The target is a phage ABA sandwich domain-containing protein from an Oligoflexia bacterium, possibly one domain of a longer chain. Its site spans a loop running from hydrophobic into acidic residues, a helix bearing both charges, and the turn beyond it.

Target: MPTLWQKNGNESPRKDSHIMDAGRKLDSLIAQHVFPELFEGIDIPQFSTDLNVAWKVVEEICGRTIQLQLSGNRIWRARFHISEAHTLETRDHAGLGSTPAQAICLAALAVKGVKP

Starting nanobody (VHH): QVQLVESGGGLVQAGDSLRVSCAGSGFTFSKFNMGWFRQAPGKEREFVASITRNGIINYADSVRGRFTISRDNAESMMYLQMNSLKPEDTAVYYCAAAFGGGRDLGNRNDYFYWGQGTQVTVSS

Modelled complex:
């Protein structure tokens, strides 16, 4: 049941506080950027509101050398740690959400270079 | 719109063979893992067979050796050849599609798209 709740007055955190709500908009970004061309013209799964569906996002991003850290109870953090064999470089991408599914989806967009 | 349309169900005698088909449209068929499930009256929907996009096949123990799953990506079709049918095979048979990774798709919760089902009735 994702709803876009607007904050009143000066409650918006400063530069690091815009967290996209779980729901159809976030699900569409996941379909577009994590599963390109797979869901064109068809119903988009509830990636950001159903953890079982969000786990498909984890499986798609986590290839051979990706670690997922997931922690929290009221505010959830998902972090993908990605190692590329040829460059020996590592990348960390995180997302914060009110649920694990939302956090996973936001972290996955960060992996894909998408700023919500 | 994803459409999965089963066909080929019917009434047969125990020991007969029957082939059911699933036509997929509205999506890139070759990119999805596919499965057959069945549901008898008063029972839970149960796994029958699956075939991944890479051709890896699994069967429920109750049908192994009697049923054969296959797919034709060029025609966007999946098939289930059912031999040596028993009254216990009586059920509505459902085609289902799943996305993403996975090698053993025996869990119905991994499938997002479902057909309407086709009735198979095996009389003794």
């Amino acid at each position: 049941m994702p709803t876009l709740w607007q904050k009143n007055g000066n409650e918006s955190p400063r530069k690091d506080s815009h967290i996209m709500d779980a729901g159809r908009k976030l699900d569409s970004l996941i379909a577009q950027h994590v599963f390109p061309e797979l869901f064109e013209g068809i119903d988009i799964p509830q990636f950001s509101t159903d953890l079982n569906v969000a786990w498909k996002v984890v499986e798609e991003i986590c290839g051979r050398t990706i670690q997922l850290q997931l922690s929290g109870n009221r505010i959830w953090r998902a972090r993908f740690h990605i190692s590329e064999a040829h460059t020996l470089e590592t990348r960390d991408h995180a997302g914060l959400g009110s649920t694990p599914a939302q956090a996973i989806c936001l972290a996955a967009l960060a992996v894909k270079g998408v700023k919500p | 719109q994803v459409q999965l349309v089963e066909s080929g169900g019917g009434l047969v005698q125990a020991g007969d063979s029957l082939r059911v088909s699933c036509a997929g449209s509205g999506f890139t068929f070759s990119k999805f893992n596919m499965g057959w499930f069945r549901q008898a009256p008063g029972k839970e929907r149960e796994f029958v067979a699956s075939i991944t996009r890479n051709g890896i096949i699994n069967y429920a123990d109750s049908v192994r050796g009697r049923f054969t799953i296959s797919r034709d990506n060029a025609e966007s079709m999946m098939y289930l050849q059912m031999n040596s049918l028993k009254p216990e095979d009586t059920a509505v048979y459902y085609c289902a599609a799943a996305f993403g990774g996975g090698r053993d798709l025996g869990n119905r919760n991994d499938y997002f798209y479902w057909g309407q089902g086709t009735q198979v009735t095996v009389s003794s």

All structures and shifts in binding were computed, not measured. Numbering is sequential along each chain rather than by an antibody scheme. Every change was in the binder's CDR1 (positions 26–32 here) or CDR3 (98–113); residues numbered 35–64 are the target's. Each design was built on the best so far, called the template.

## Design 1: G101P, D104G

Binder G101 grazed target K56 and E59, while D104 had no lasting contact. Basically, the pair left predicted binding where it was. P101 packed on E59 and D110 formed a salt bridge with K56, but F99 lost its backbone hydrogen bond to K56, perhaps cancelling the gains. Neither change was kept.

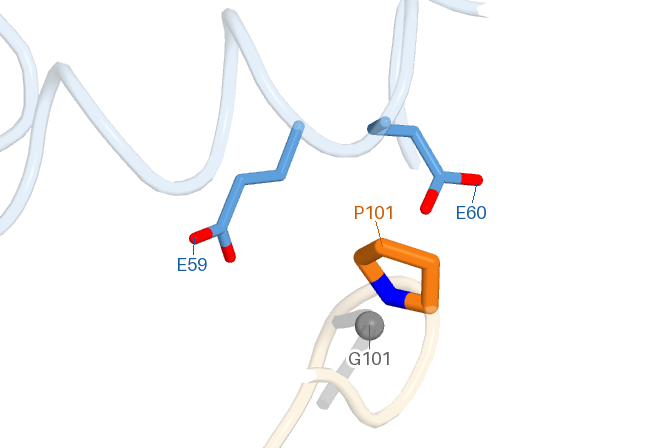
G101P near target E59 and E60, with the old side chain gray, the new one orange and target residues blue. Only one of the repeated predictions is pictured each time, with dashes for its possible hydrogen bonds; some don't hold up in repeat predictions, and the text doesn't count them.

## Design 2: G101P, R103L

G101 again started out skimming K56 and E59, and R103 made no consistent contact. This variant was predicted to outperform the template and replaced it. P101 packed on target E59, and L103 on E59 and R64. Leucine probably suited the nonpolar stems of those charged side chains. Design 1 hinted that proline alone was insufficient, though D104G clouded that comparison.

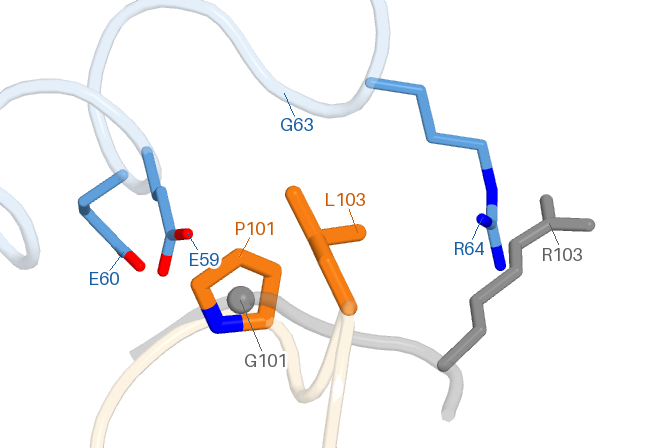
R103L and G101P near target E59, E60, G63 and R64, with the old binder laid onto the new pose.

## Design 3: F99R, D110P

Binder F99 lay against target F35, L38, F39, P45, F47 and K56. D110 hydrogen-bonded to K56 through backbone, close to the like-charged E59. Versus the template, modelled binding was far worse, and no reliable pose emerged. Arginine probably fitted the hydrophobic patch badly, and proline may have distorted CDR3.

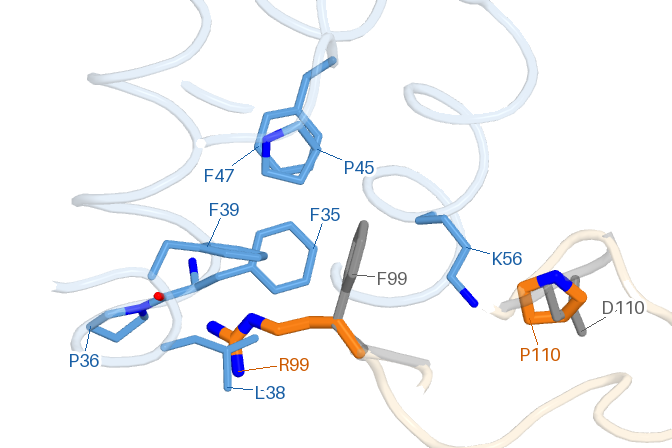
F99R and D110P laid onto the earlier pose, near target F35, L38, F39, P45, F47 and K56.

## Design 4: F99W, Y113F

F99 occupied that same patch, while Y113 brushed target F39, I42, D43 and P45. The prediction placed this pair below the template. W99 kept the packing and added V53, and F113 met I42. However, F112 left P45 and D110 lost its bond to K56, so the larger ring may have displaced its neighbours.

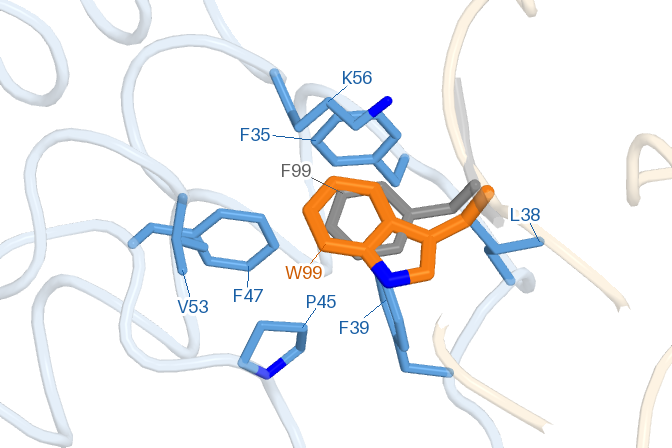
F99W among target F35, L38, F39, P45, F47, V53 and K56.

## Design 5: A98W, P101K

A98 only just reached target K56, and P101 rested on E59. Together, the changes pushed predicted binding downward. W98 packed on F35 and K56, and K101 hydrogen-bonded to E60. Those gains apparently did not repay F99's loss of P45, F47 and its bond to K56.

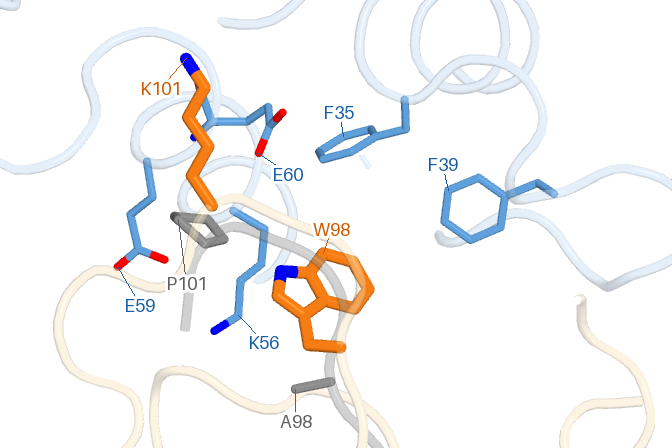
A98W and P101K near target F35, F39, K56, E59 and E60.

## Design 6: T28R, A98D

T28 had marginal contact with target E37, as did A98 with K56. Against the target, this variant was predicted to do better, and it became the template. R28 formed a salt bridge with E37 and hydrogen-bonded to its backbone, while D98 paired with K56. Matching charges at both places likely outweighed F99's loss of L38 and of its bond to K56.

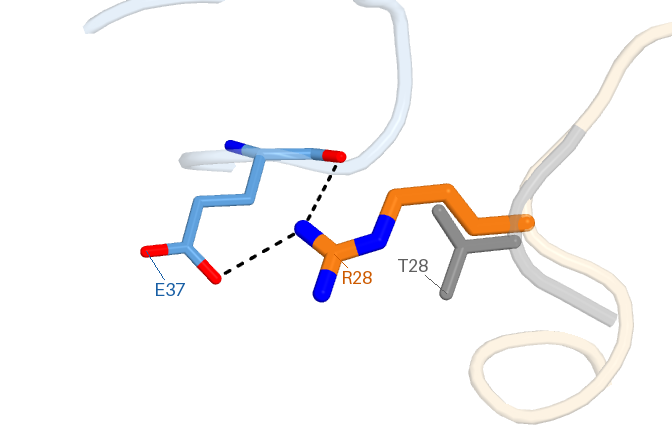
T28R beside target E37.

## Design 7: F112P, Y113S

F112 packed on target P45, and Y113 lightly touched the surrounding loop. Compared with the template, predicted binding was much weaker. P112 merely grazed K56, S113 held no contact, and binder V2 and F27 both came off I42. The two rings may have supported this whole edge of the interface.

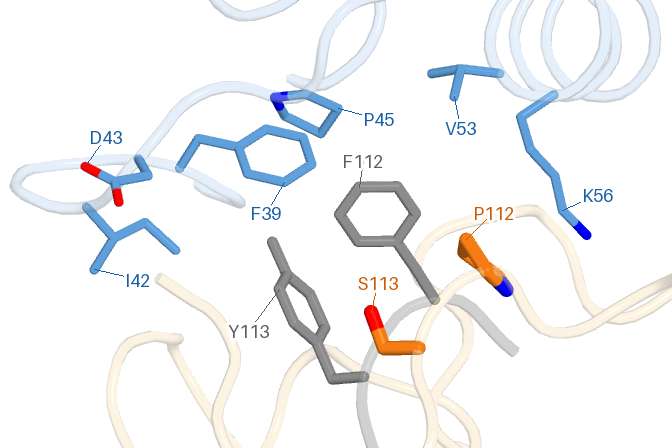
F112P and Y113S near target F39, I42, D43, P45, V53 and K56.

## Design 8: F32Y, D110S

F32 skimmed target L38, and D110 bonded to K56 while sitting near E59. The calculation put this design above the template, and both changes were carried forward. Y32 packed on L38 and hydrogen-bonded to its backbone, presumably through the added hydroxyl. S110 kept the backbone bond to K56 without a negative charge beside E59. Either change could explain the gain.

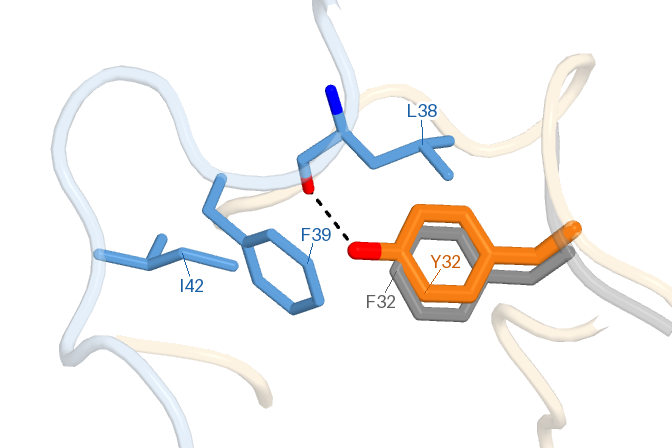
F32Y near target L38, F39 and I42.

## Design 9: S30G, N109S

Neither S30 nor N109 had a stable contact with the target. Basically, the pair made no difference to predicted binding. The replacements made no contact either, which probably explained the tie, and the template stayed.

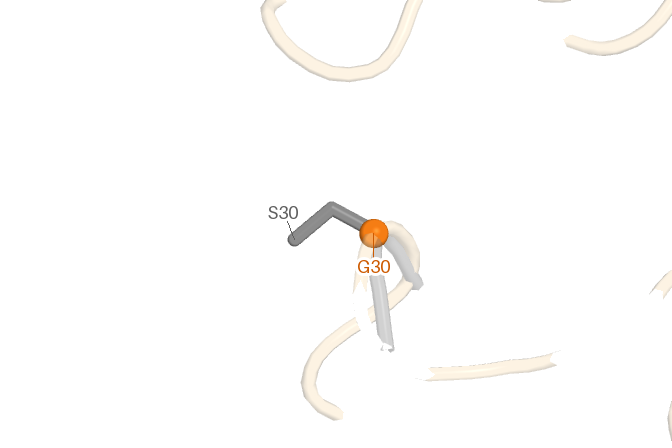
S30G, with no target residue close enough to draw.

## Design 10: F27N, Y32L

F27 brushed target I42, while Y32 packed on and bonded to L38. This variant performed far worse than the template in the model. N27 and L32 only grazed E40 and L38 respectively, and R28 lost its salt bridge with E37. Removing both rings may have unsettled CDR1.

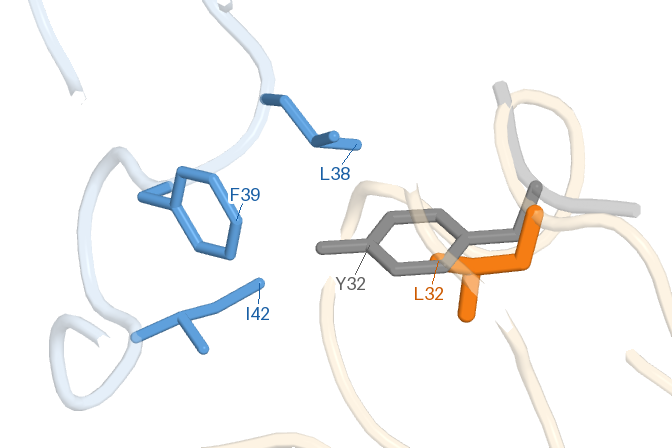
Y32L near target L38, F39 and I42.

## Design 11: Y32R, L103K

Y32 held target L38, and L103 lay across E59, G63 and R64. Versus the template, this pair was predicted to bind far more weakly. R32 kept the hydrogen bond but packed on F39 instead, and K103 retained just a faint contact with C62. Like the original arginine, lysine seemed unable to supply leucine's packing.

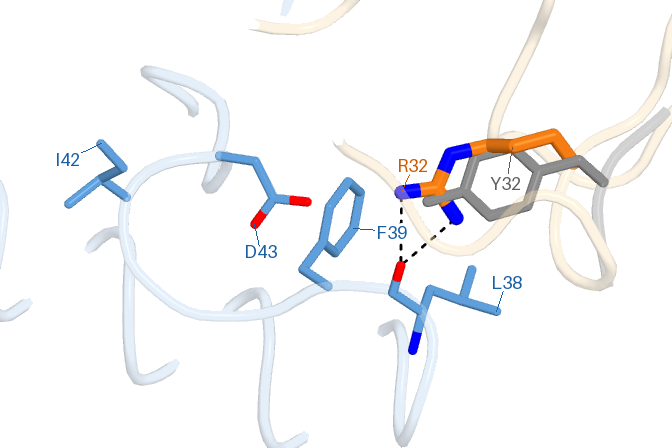
Y32R near target L38, F39, I42 and D43.

## Design 12: K31H, Y32F

K31 formed a salt bridge with target E37 and packed on L38, whose backbone Y32 bonded to. The computed result fell below the template. Both new residues packed on L38, but the salt bridge and hydrogen bond vanished, suggesting that packing alone was not enough here.

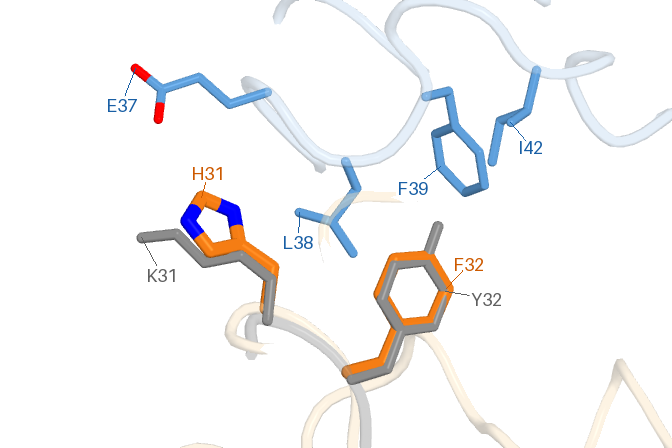
Y32F and K31H near target E37, L38, F39 and I42.

## Design 13: D98N, L103F

D98 paired with target K56, and L103 covered E59, G63 and R64. These changes drove predicted binding sharply downward. Neutral N98 scarcely reached K56, F103 missed E59, and P101 left E60. The lost charge pair and poorer fit along the helix may both have contributed.

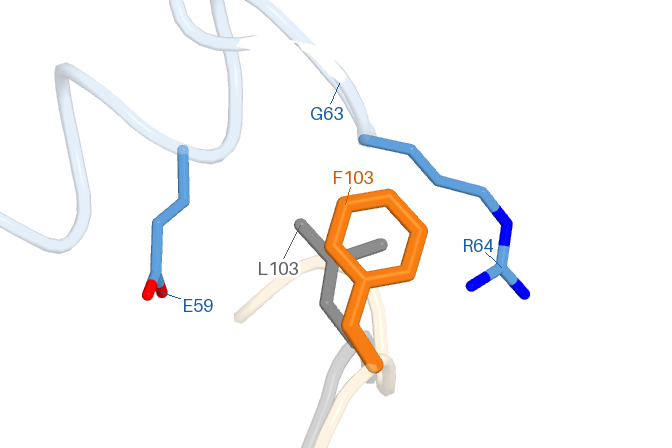
L103F near target E59, G63 and R64.

## Design 14: F27I, P101H

F27 lay lightly against target I42, and P101 packed on E59 and E60. Against the target, the variant was predicted to fare far worse than the template. H101 added hydrogen bonds to both glutamates, but I27 made no contact, K31 lost its bridge to E37, and L103 left G63. The contacts hardly explained so large a drop; altered loop shapes might.

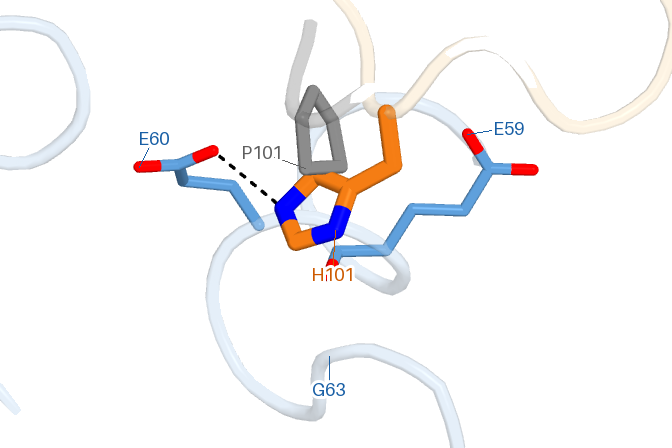
P101H near target E59, E60 and G63.

## Design 15: G26S, F112V

G26 just touched target I42, and F112 rested on P45. Relative to the template, expected binding was much poorer. S26 grazed D43, V112 lost P45, V2 left I42, and Y32 lost its hydrogen bond. As in design 7, a smaller residue at 112 apparently could not reach P45, though losing glycine may also have mattered.

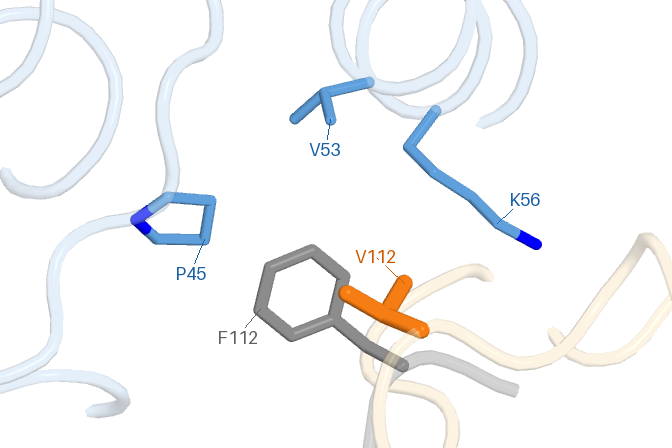
F112V near target P45, V53 and K56.

## Design 16: R28H, Y32F

R28 formed salt bridges with target E37 and E40, and Y32 bonded to L38. Modelling ranked the pair beneath the template. H28 managed only a hydrogen bond to E40, and F32 only packing on L38. Histidine, shorter and mostly neutral, was probably a weak substitute beside these acids.

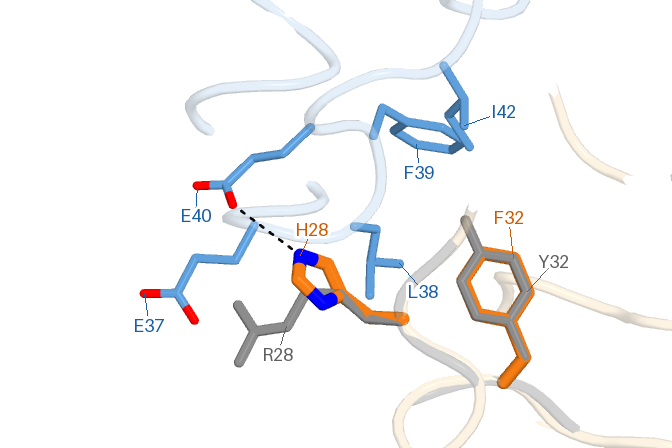
R28H and Y32F near target E37, L38, F39, E40 and I42.

## Design 17: Y32F, F99L

Y32 held target L38, while F99 packed on F35, F39, P45, F47 and K56. The pair sent predicted binding steeply downward, leaving no dependable pose. Y32F had accompanied smaller losses in designs 12 and 16, so leucine probably underfilled the patch.

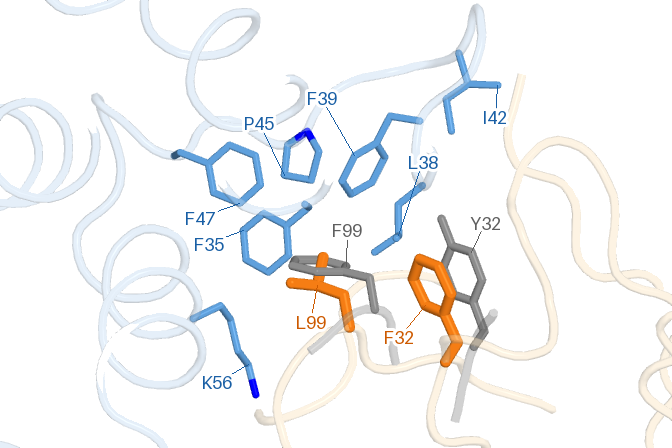
F99L and Y32F near target F35, L38, F39, I42, P45, F47 and K56.

## The resulting nanobody

Design 8 was the best overall, carrying T28R, F32Y, A98D, G101P, R103L and D110S. It was predicted to bind far better than the start, with a confidently modelled interface.

Final sequence: QVQLVESGGGLVQAGDSLRVSCAGSGFRFSKYNMGWFRQAPGKEREFVASITRNGIINYADSVRGRFTISRDNAESMMYLQMNSLKPEDTAVYYCAADFGPGLDLGNRNSYFYWGQGTQVTVSS

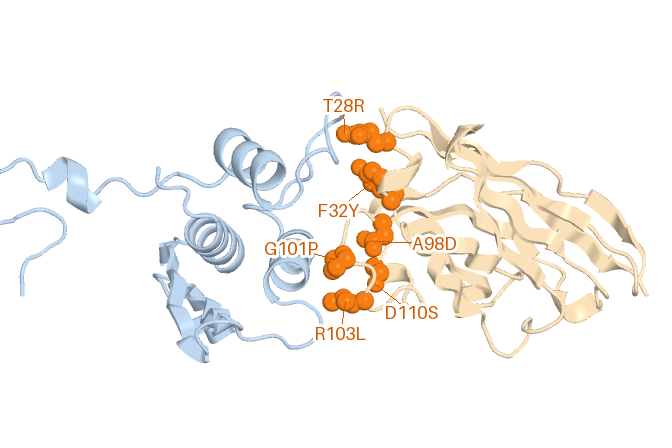
The final complex, target pale blue and binder pale orange, with side chains that differ from the start as orange spheres.

## What the target wants

Changes came in pairs, so single-position preferences remained inferences. The predictions favored phenylalanine at binder 99, against target F35, F39, P45 and F47, and another at 112, against P45. Around them, they favored complementary charges: R28 and K31 facing the acidic loop, and D98 facing K56. Tyrosine at 32 supplied both packing and a hydrogen bond at L38. Near target E59, the preferred residues were uncharged: proline at 101, leucine at 103 and serine at 110.

The predictions argued against resizing or charging F99, removing the rings at 27, 32 or 112, and neutralizing the salt bridges. Extra hydrogen bonds from position 101 did not rescue designs that lost contacts elsewhere.